Side-chain changes in a minibinder against an AcrR family regulator

The target was an AcrR family transcriptional regulator from Microbacteriaceae.

Target sequence: MTDTVRPPRQARSRDAWERVLAVGLDLLQTDGYEGLTVGEVCRRAKVSAPSIYARVDGLSGLVLAVYERGMTAVAATEDRRLAASDGTIEDVVGAMAAVFAEHRALLRAVISRAAADPALLTRGAVLSRAVIDRFAAALDSVQPEQALTLMRAVYTECSFRAMYGSTFWSDEDETDEAFVARLIAFARRLADGTAAP

Starting binder sequence: SEALDELLEWFKEQSDVFLAVIKVLEDQLAQADPSEREDLKNELNARLFQFVQFVKIFKKAYANLMKEEEEEERRRRRRRR

This is the structural model for those sequences.
């Protein structure tokens, strides 16, 4: 399905719709999929239910619109972080970790739900391939096949941390700084191990 | 179906990555100084555990997609009556 959101007609309506999406995204990040309801969005965004239904088909449509807004924001962060990177393992891997850190609550909600929701897993697979390809292409310091393997492994590590948290691999709570340092060291180890003889 | 085929292809792609990483770590462990061995063993074990969890996630999602397609097919059959 392509686009189920009907665009607002006036500037005031655009502002209200932006509030709906912002509130919906906050609810998803705070309370998960169960917290995102039309009633709670109406209460917090100060909009009527008819104004929401004018743009989307029910709760399912609202959930999809909120999800798409959140993933659009993730993509924008990916673009900014990659544009600022210098193509080294340190910068490109750091950029991917920064994307996950900036969108931690959203990505945890989506990734954790994917195990119970095959449509989200399928959509996530498409998005993950695209972002991995883009980050691998930005990694100038290794051969393209090495870059792809490396960024797939890095993405996987970031995804597991988002899903299971900082204590999944050890009893101590690993700081984001310690995680990024470990991730960069891991990536360098892979680059050395996959280099052509 | 197309959705099932795409999910299986994605699973294969990610599995190949897990196996390549495990192979790299195994080779490095075989050549490691004693001072590096414990850290490399810990990394290898973490990646093996990660792979097992990935397979569990995939199996659950695949089973759920199979159920959803069976229910959609039943709905289509009832509408044709």

All structures and outcomes described here were predicted by a model, and none was tested by experiment.

1. The first step put tyrosine in place of the binder's Glu9, a change predicted to boost binding. Glu9, in the first helix, had only grazed the target's Arg129, whereas the tyrosine packed against it, plausibly because an aromatic ring offers a broad surface to arginine's flat charged group. Nearby, binder Trp10 lost its contact with that arginine while binder Glu6 gained a salt bridge to it. The binder's Glu13 also met target Arg152, and its Gln14 hydrogen-bonded to target Thr156. This design became the parent sequence, the base for further changes.

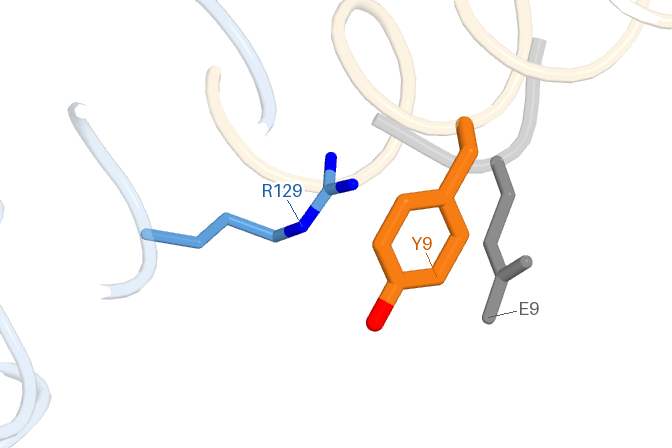
Tyrosine in place of binder Glu9 beside target Arg129, with the old side chain gray, the new one orange and the target blue. Only one of the repeated predictions is pictured each time, with dashes for its possible hydrogen bonds; the text follows the consensus of the predictions, so the two can differ.

2. Threonine in place of Glu43 and lysine in place of Gln50, both in the binder's second helix, scored far below the parent sequence. Glu43 had formed a salt bridge with target Arg189, and Gln50 had hydrogen-bonded to target Glu157 while resting on target Phe160. The variant could not be placed reliably on the target, so there were no new contacts to interpret.

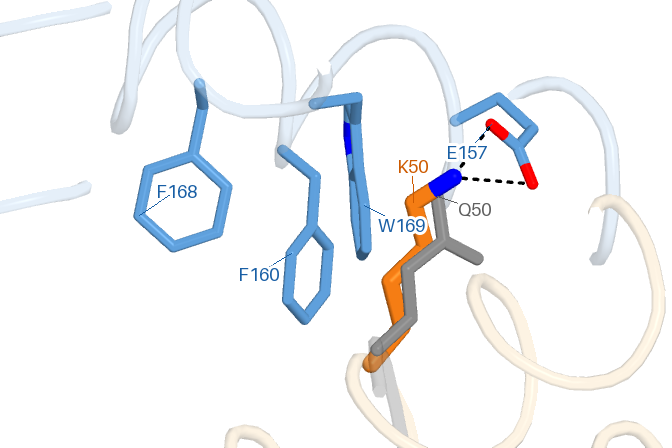
Lysine in place of binder Gln50, with target Glu157, Phe160, Phe168 and Trp169.

3. Lysine in place of the binder's Gln50, this time alone, was disfavored by the calculation. The lysine exchanged the hydrogen bond to target Glu157 for a salt bridge and lay against the target's Phe160 and Trp169. Farther off, binder Asn64 gained a hydrogen bond to the backbone of target Ala116. These contacts did not explain the loss, though a salt bridge does not always repay the cost of taking a charge out of water.

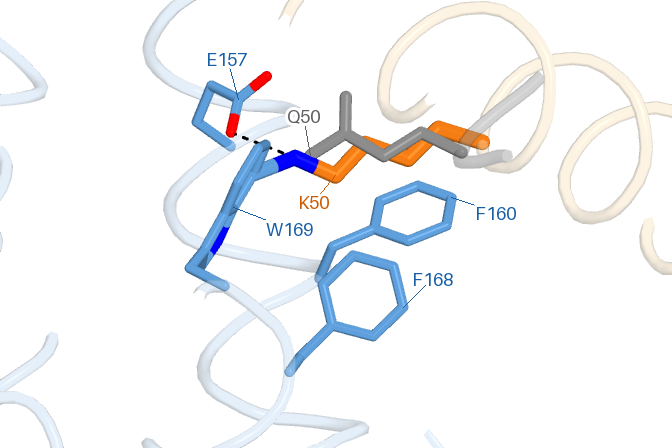
Lysine in place of binder Gln50, shown among target Glu157, Phe160, Phe168 and Trp169.

4. With isoleucine in place of Leu25 and asparagine in place of Gln28 in its first helix, the binder was far inferior by the score. Leu25 had only brushed target Arg189, but Gln28 had packed against it and hydrogen-bonded to both its backbone and its side chain. No dependable binding arrangement emerged. Asparagine, one carbon shorter, may have been unable to reach those partners, although the isoleucine could also have contributed.

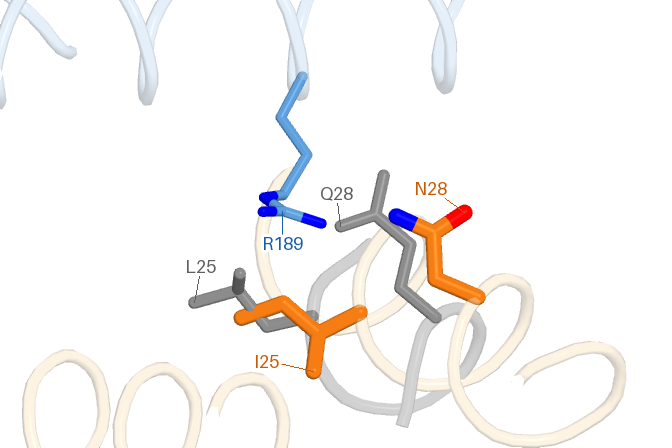
Asparagine in place of binder Gln28 and isoleucine in place of binder Leu25, with target Arg189.

5. Glycine in place of Phe11 in the binder's first helix, together with glycine in place of Ala61 in its second, was predicted to boost binding greatly. Position 11 had no consistent target contact before or after. Ala61 had rested on target Ala115, whereas Gly61 only skimmed the target's Ala115, Pro118 and Leu121, and binder Gln14 gained a hydrogen bond to target Arg152. Glycine usually destabilizes helices, and these contacts hardly accounted for so large a gain. Removing bulk may have let the helices settle differently, but neither change was tried alone. Both entered the parent sequence.

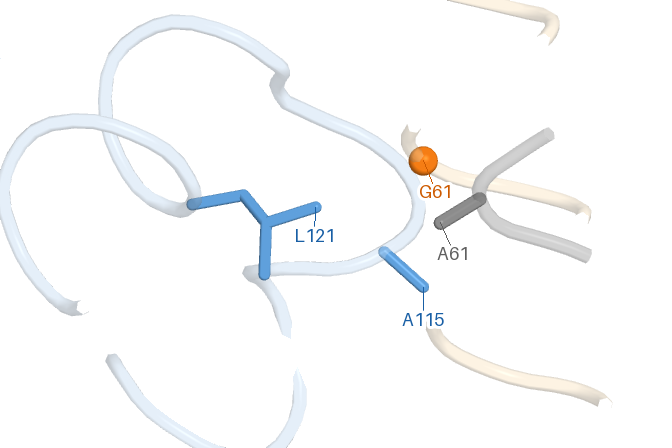
Glycine in place of binder Ala61, with target Ala115 and Leu121.

6. The calculation strongly disfavored proline in place of the binder's Leu25. The leucine had made only glancing contact with target Arg189, yet the variant had no reliable placement on the target. Proline lacks the backbone amide hydrogen that a helix uses for hydrogen bonding, so distortion of the first helix was the likely cause.

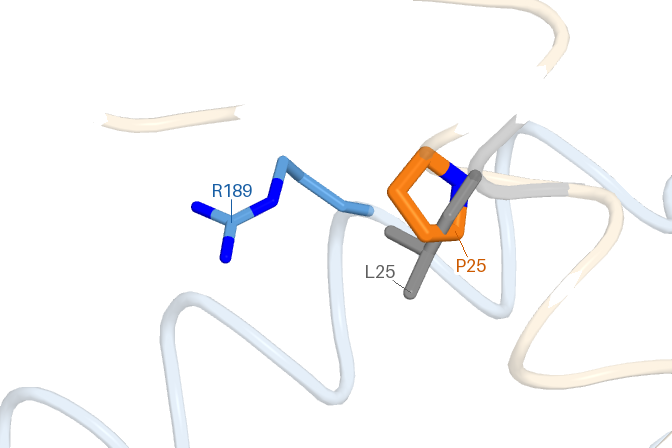
Proline in place of binder Leu25, with target Arg189.

7. Arginine in place of the binder's Phe18 and glycine in place of its Leu65 scored far below the parent sequence. In the first helix, Arg18 still lay against target Thr156, but it brought a charge where a nonpolar ring had been. In the second, Gly65 kept little of leucine's contact with target Pro118. Among other shifts, binder Trp10 left target Leu121 and hydrogen-bonded to target Ser128, and binder Gln14 lost its bond to target Arg152. Either change could have been responsible.

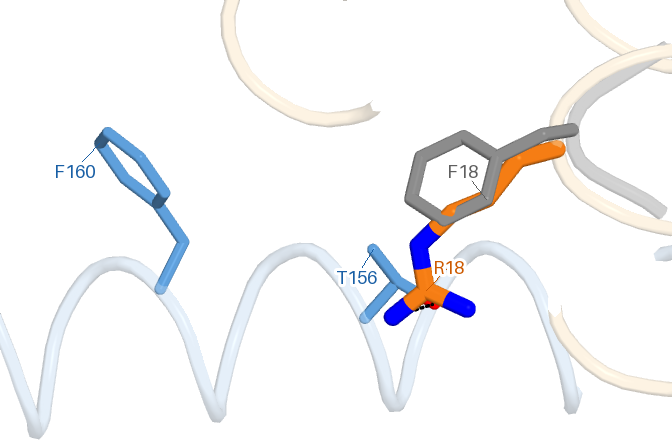
Arginine in place of binder Phe18, with target Thr156 and Phe160.

8. Arginine in place of the binder's Tyr9 was superior by the score. Like the tyrosine, it packed against target Arg129, although this brought like charges together. Arginines can stack their flat ends, and the binder's nearby Glu6 and Glu13 may have offset the repulsion. Such packing could explain why both replacements did better than glutamate, but the contacts did not show why arginine surpassed tyrosine. Arg9 was carried forward.

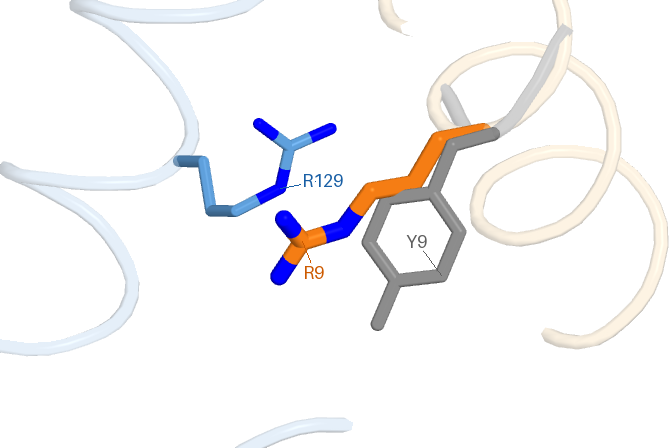
Arginine in place of binder Tyr9, with target Arg129.

9. Lysine in place of Gln50 and methionine in place of Leu65, in the binder's second helix, were predicted to diminish binding sharply. The lysine again formed a salt bridge with target Glu157, and the methionine kept the contact with target Pro118. In the first helix, binder Trp10 shifted from the target's Leu121 toward its Ser128 and Arg129, and binder Arg9 lost its packing on that arginine. A similar tryptophan shift had accompanied the loss of Leu65 in step 7, suggesting a link, though neither step isolated it.

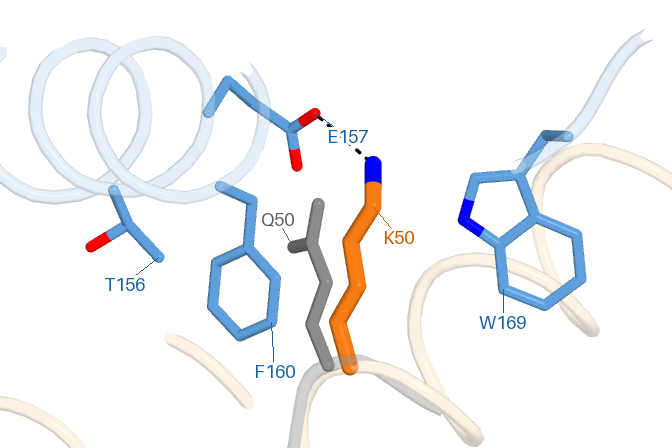
Lysine in place of binder Gln50, with target Thr156, Glu157, Phe160 and Trp169.

10. Histidine in place of the binder's Phe18 scored below the parent sequence. The smaller, more polar ring scarcely reached target Thr156, against which the phenylalanine had packed. Binder Gln14 also lost its hold on target Arg152, and binder Val17 lost contact with target Thr149. In keeping with step 7, this suggested that position 18 was best filled by a large nonpolar side chain.

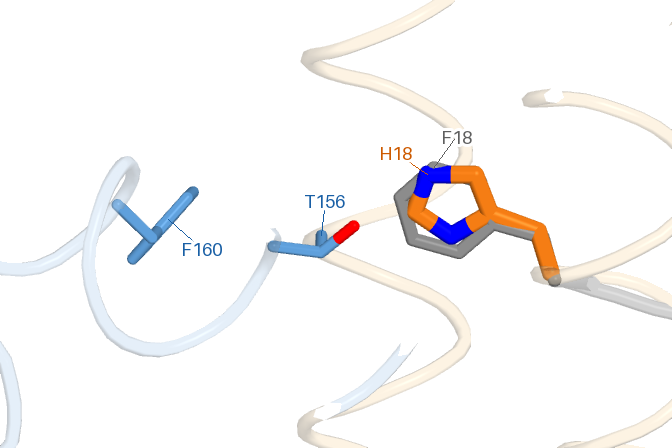
Histidine in place of binder Phe18, with target Thr156 and Phe160.

11. Asparagine in place of the binder's Gln14, combined with lysine in place of its Gln50, was favored by the calculation. In the first helix, the shorter Asn14 gave up hydrogen bonds to the target's Arg152 and Thr156 and only grazed them. Lys50 formed its salt bridge with target Glu157 despite the nearby positive charge of target Arg182, and binder Arg47 gained packing on the same glutamate. Lys50 had made that bridge in losing designs too, so the contacts did not explain the gain. Asn14 may have helped on its own or made the lysine easier to accommodate. Both changes joined the parent sequence.

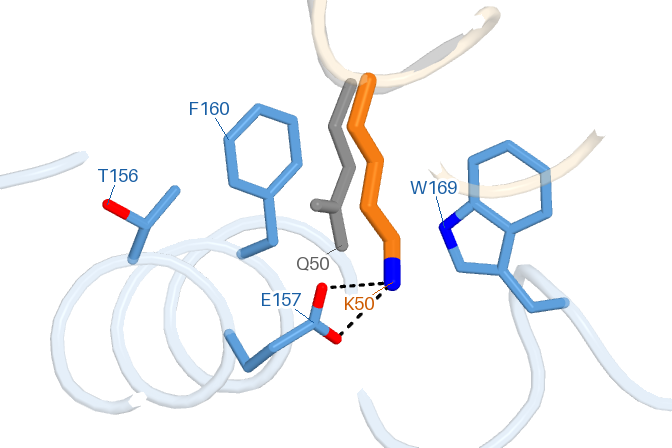
Lysine in place of binder Gln50, shown among target Thr156, Glu157, Phe160 and Trp169.

12. Glutamine in place of Arg47 and valine in place of Leu65, in the binder's second helix, scored about level with the parent sequence. Gln47 replaced the salt bridge to target Glu157 with a hydrogen bond and stayed against target Phe186, while Val65 still met target Pro118. Each apparently did much of its predecessor's job, and neither was kept.

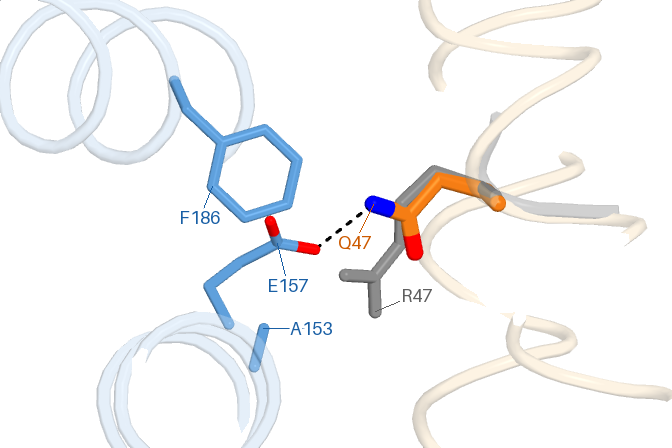
Glutamine in place of binder Arg47, with target Ala153, Glu157 and Phe186.

13. Threonine in place of the binder's Lys60 left predicted binding essentially unchanged. Both side chains reached from the second helix to target Ala115, suggesting that this small nonpolar contact needed neither lysine's length nor its charge. The parent sequence kept Lys60.

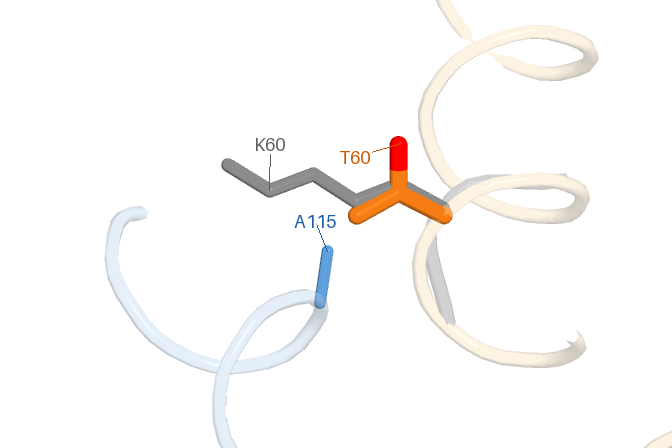
Threonine in place of binder Lys60, with target Ala115.

14. Glutamate in place of Gln53, in the binder's second helix, was neither favored nor disfavored. It preserved the packing against target Phe160 and added a hydrogen bond to target Tyr164. The cost of holding a charge beside aromatic rings may have cancelled the value of that bond, and the change was not adopted.

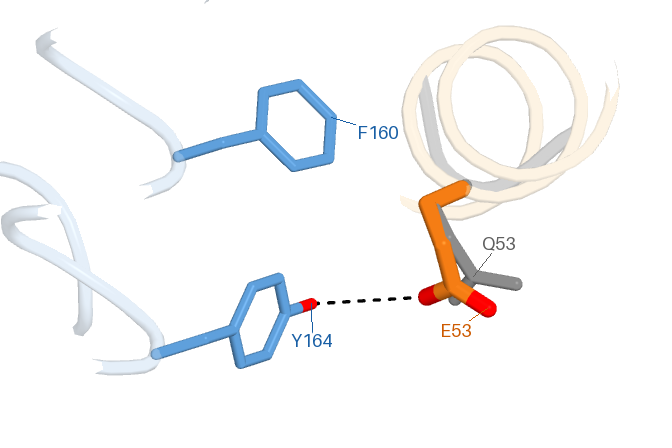
Glutamate in place of binder Gln53, with target Phe160 and Tyr164.

15. Threonine in place of the binder's Val17, along with glutamate in place of its Gln53, was comparable to the parent sequence by the score. Threonine, similar to valine in shape, kept the first helix's contacts with the target's Thr149, Arg152 and Ala153 and added a hydrogen bond to that arginine. Glu53 again bonded to target Tyr164. However, binder Glu13 lost its salt bridge to target Arg152, so gains and losses may have balanced. Neither change was retained.

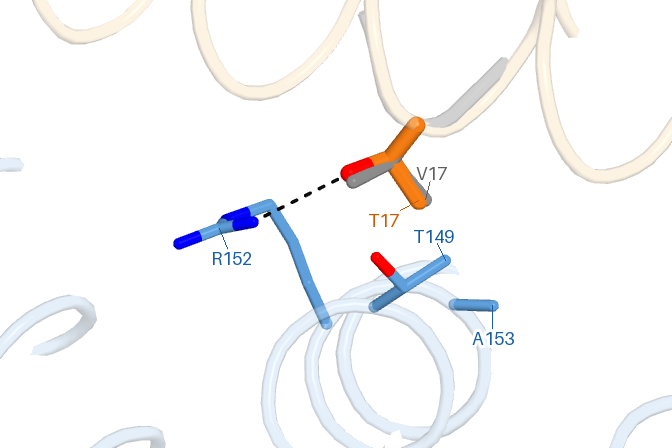
Threonine in place of binder Val17, with target Thr149, Arg152 and Ala153.

16. Methionine in place of Ala3, near the start of the binder's first helix, made no appreciable difference to predicted binding. Alanine had hardly reached target Thr122, whereas methionine lay against both it and target Ala119. Extra contact at the edge of the interface perhaps only just repaid the cost of ordering a flexible side chain. Ala3 stayed.

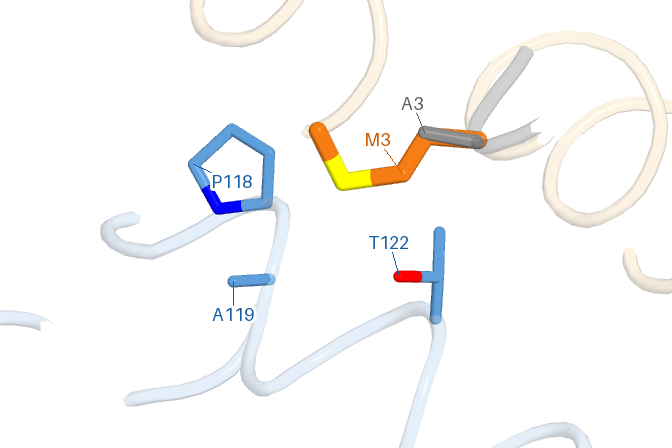
Methionine in place of binder Ala3, with target Pro118, Ala119 and Thr122.

17. Glutamine in place of the binder's Arg47, now alone, scored on a par with the parent sequence and was not kept. As in step 12, it hydrogen-bonded to target Glu157 and packed against target Phe186. A neutral polar partner for that glutamate thus appeared to serve about as well as arginine's salt bridge, at least with binder Lys50 present.

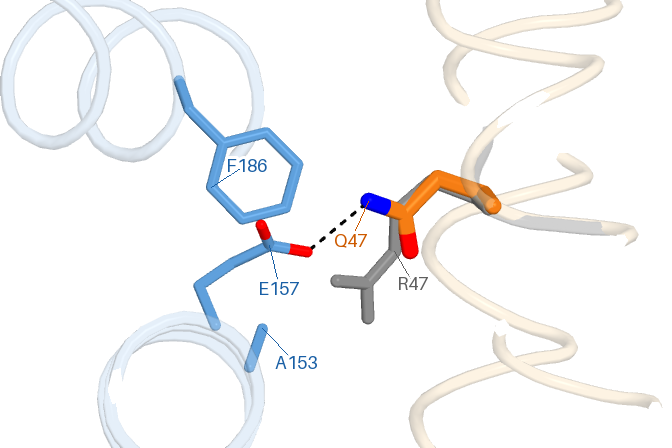
Glutamine in place of binder Arg47, shown among target Ala153, Glu157 and Phe186.

The best design overall came from step 11 and scored far above the starting binder. It carried arginine in place of Glu9, glycine in place of Phe11, asparagine in place of Gln14, lysine in place of Gln50 and glycine in place of Ala61, and its interface was predicted with confidence.

Final binder sequence: SEALDELLRWGKENSDVFLAVIKVLEDQLAQADPSEREDLKNELNARLFKFVQFVKIFKKGYANLMKEEEEEERRRRRRRR

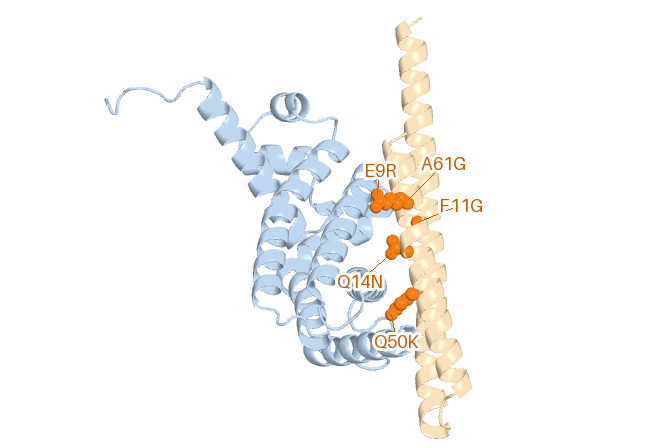
The whole final complex, with the target pale blue, the binder pale orange and the side chains that differ from the start as orange spheres.

Taken together, the predictions favored a pair of helices laying nonpolar side chains along the target. On the binder's first helix, Leu7 and Trp10 covered target Leu121, Phe18 met target Thr156, and Val21 and Val24 lay against target Leu190. On the second, Ala46 and Phe49 met target Trp169, Ile57 met target Met163, and Leu65 met target Pro118. Of these binder positions, only 18 and 65 were varied. Phenylalanine was preferred at 18, and leucine or valine appeared acceptable at 65.

Among the polar contacts, the predictions favored a side chain at binder position 9 that could pack against target Arg129, with arginine the best of those tried and binder Glu6 and Glu13 supplying opposite charges. They also favored designs that kept binder Gln28 bonded to target Arg189. Target Glu157 accepted arginine or glutamine at binder position 47, whereas lysine at 50 was favored only in the company of binder Asn14. Glycines at binder positions 11 and 61 were favored as a pair.

The calculations argued against proline at binder position 25 and histidine at 18. They also disfavored the paired changes that shortened the binder's Gln28, removed its Glu43, put arginine at 18, or put glycine or methionine at 65, although the individual effects remained uncertain. Added contacts at binder positions 3, 17 and 53 brought no clear gain in predicted binding.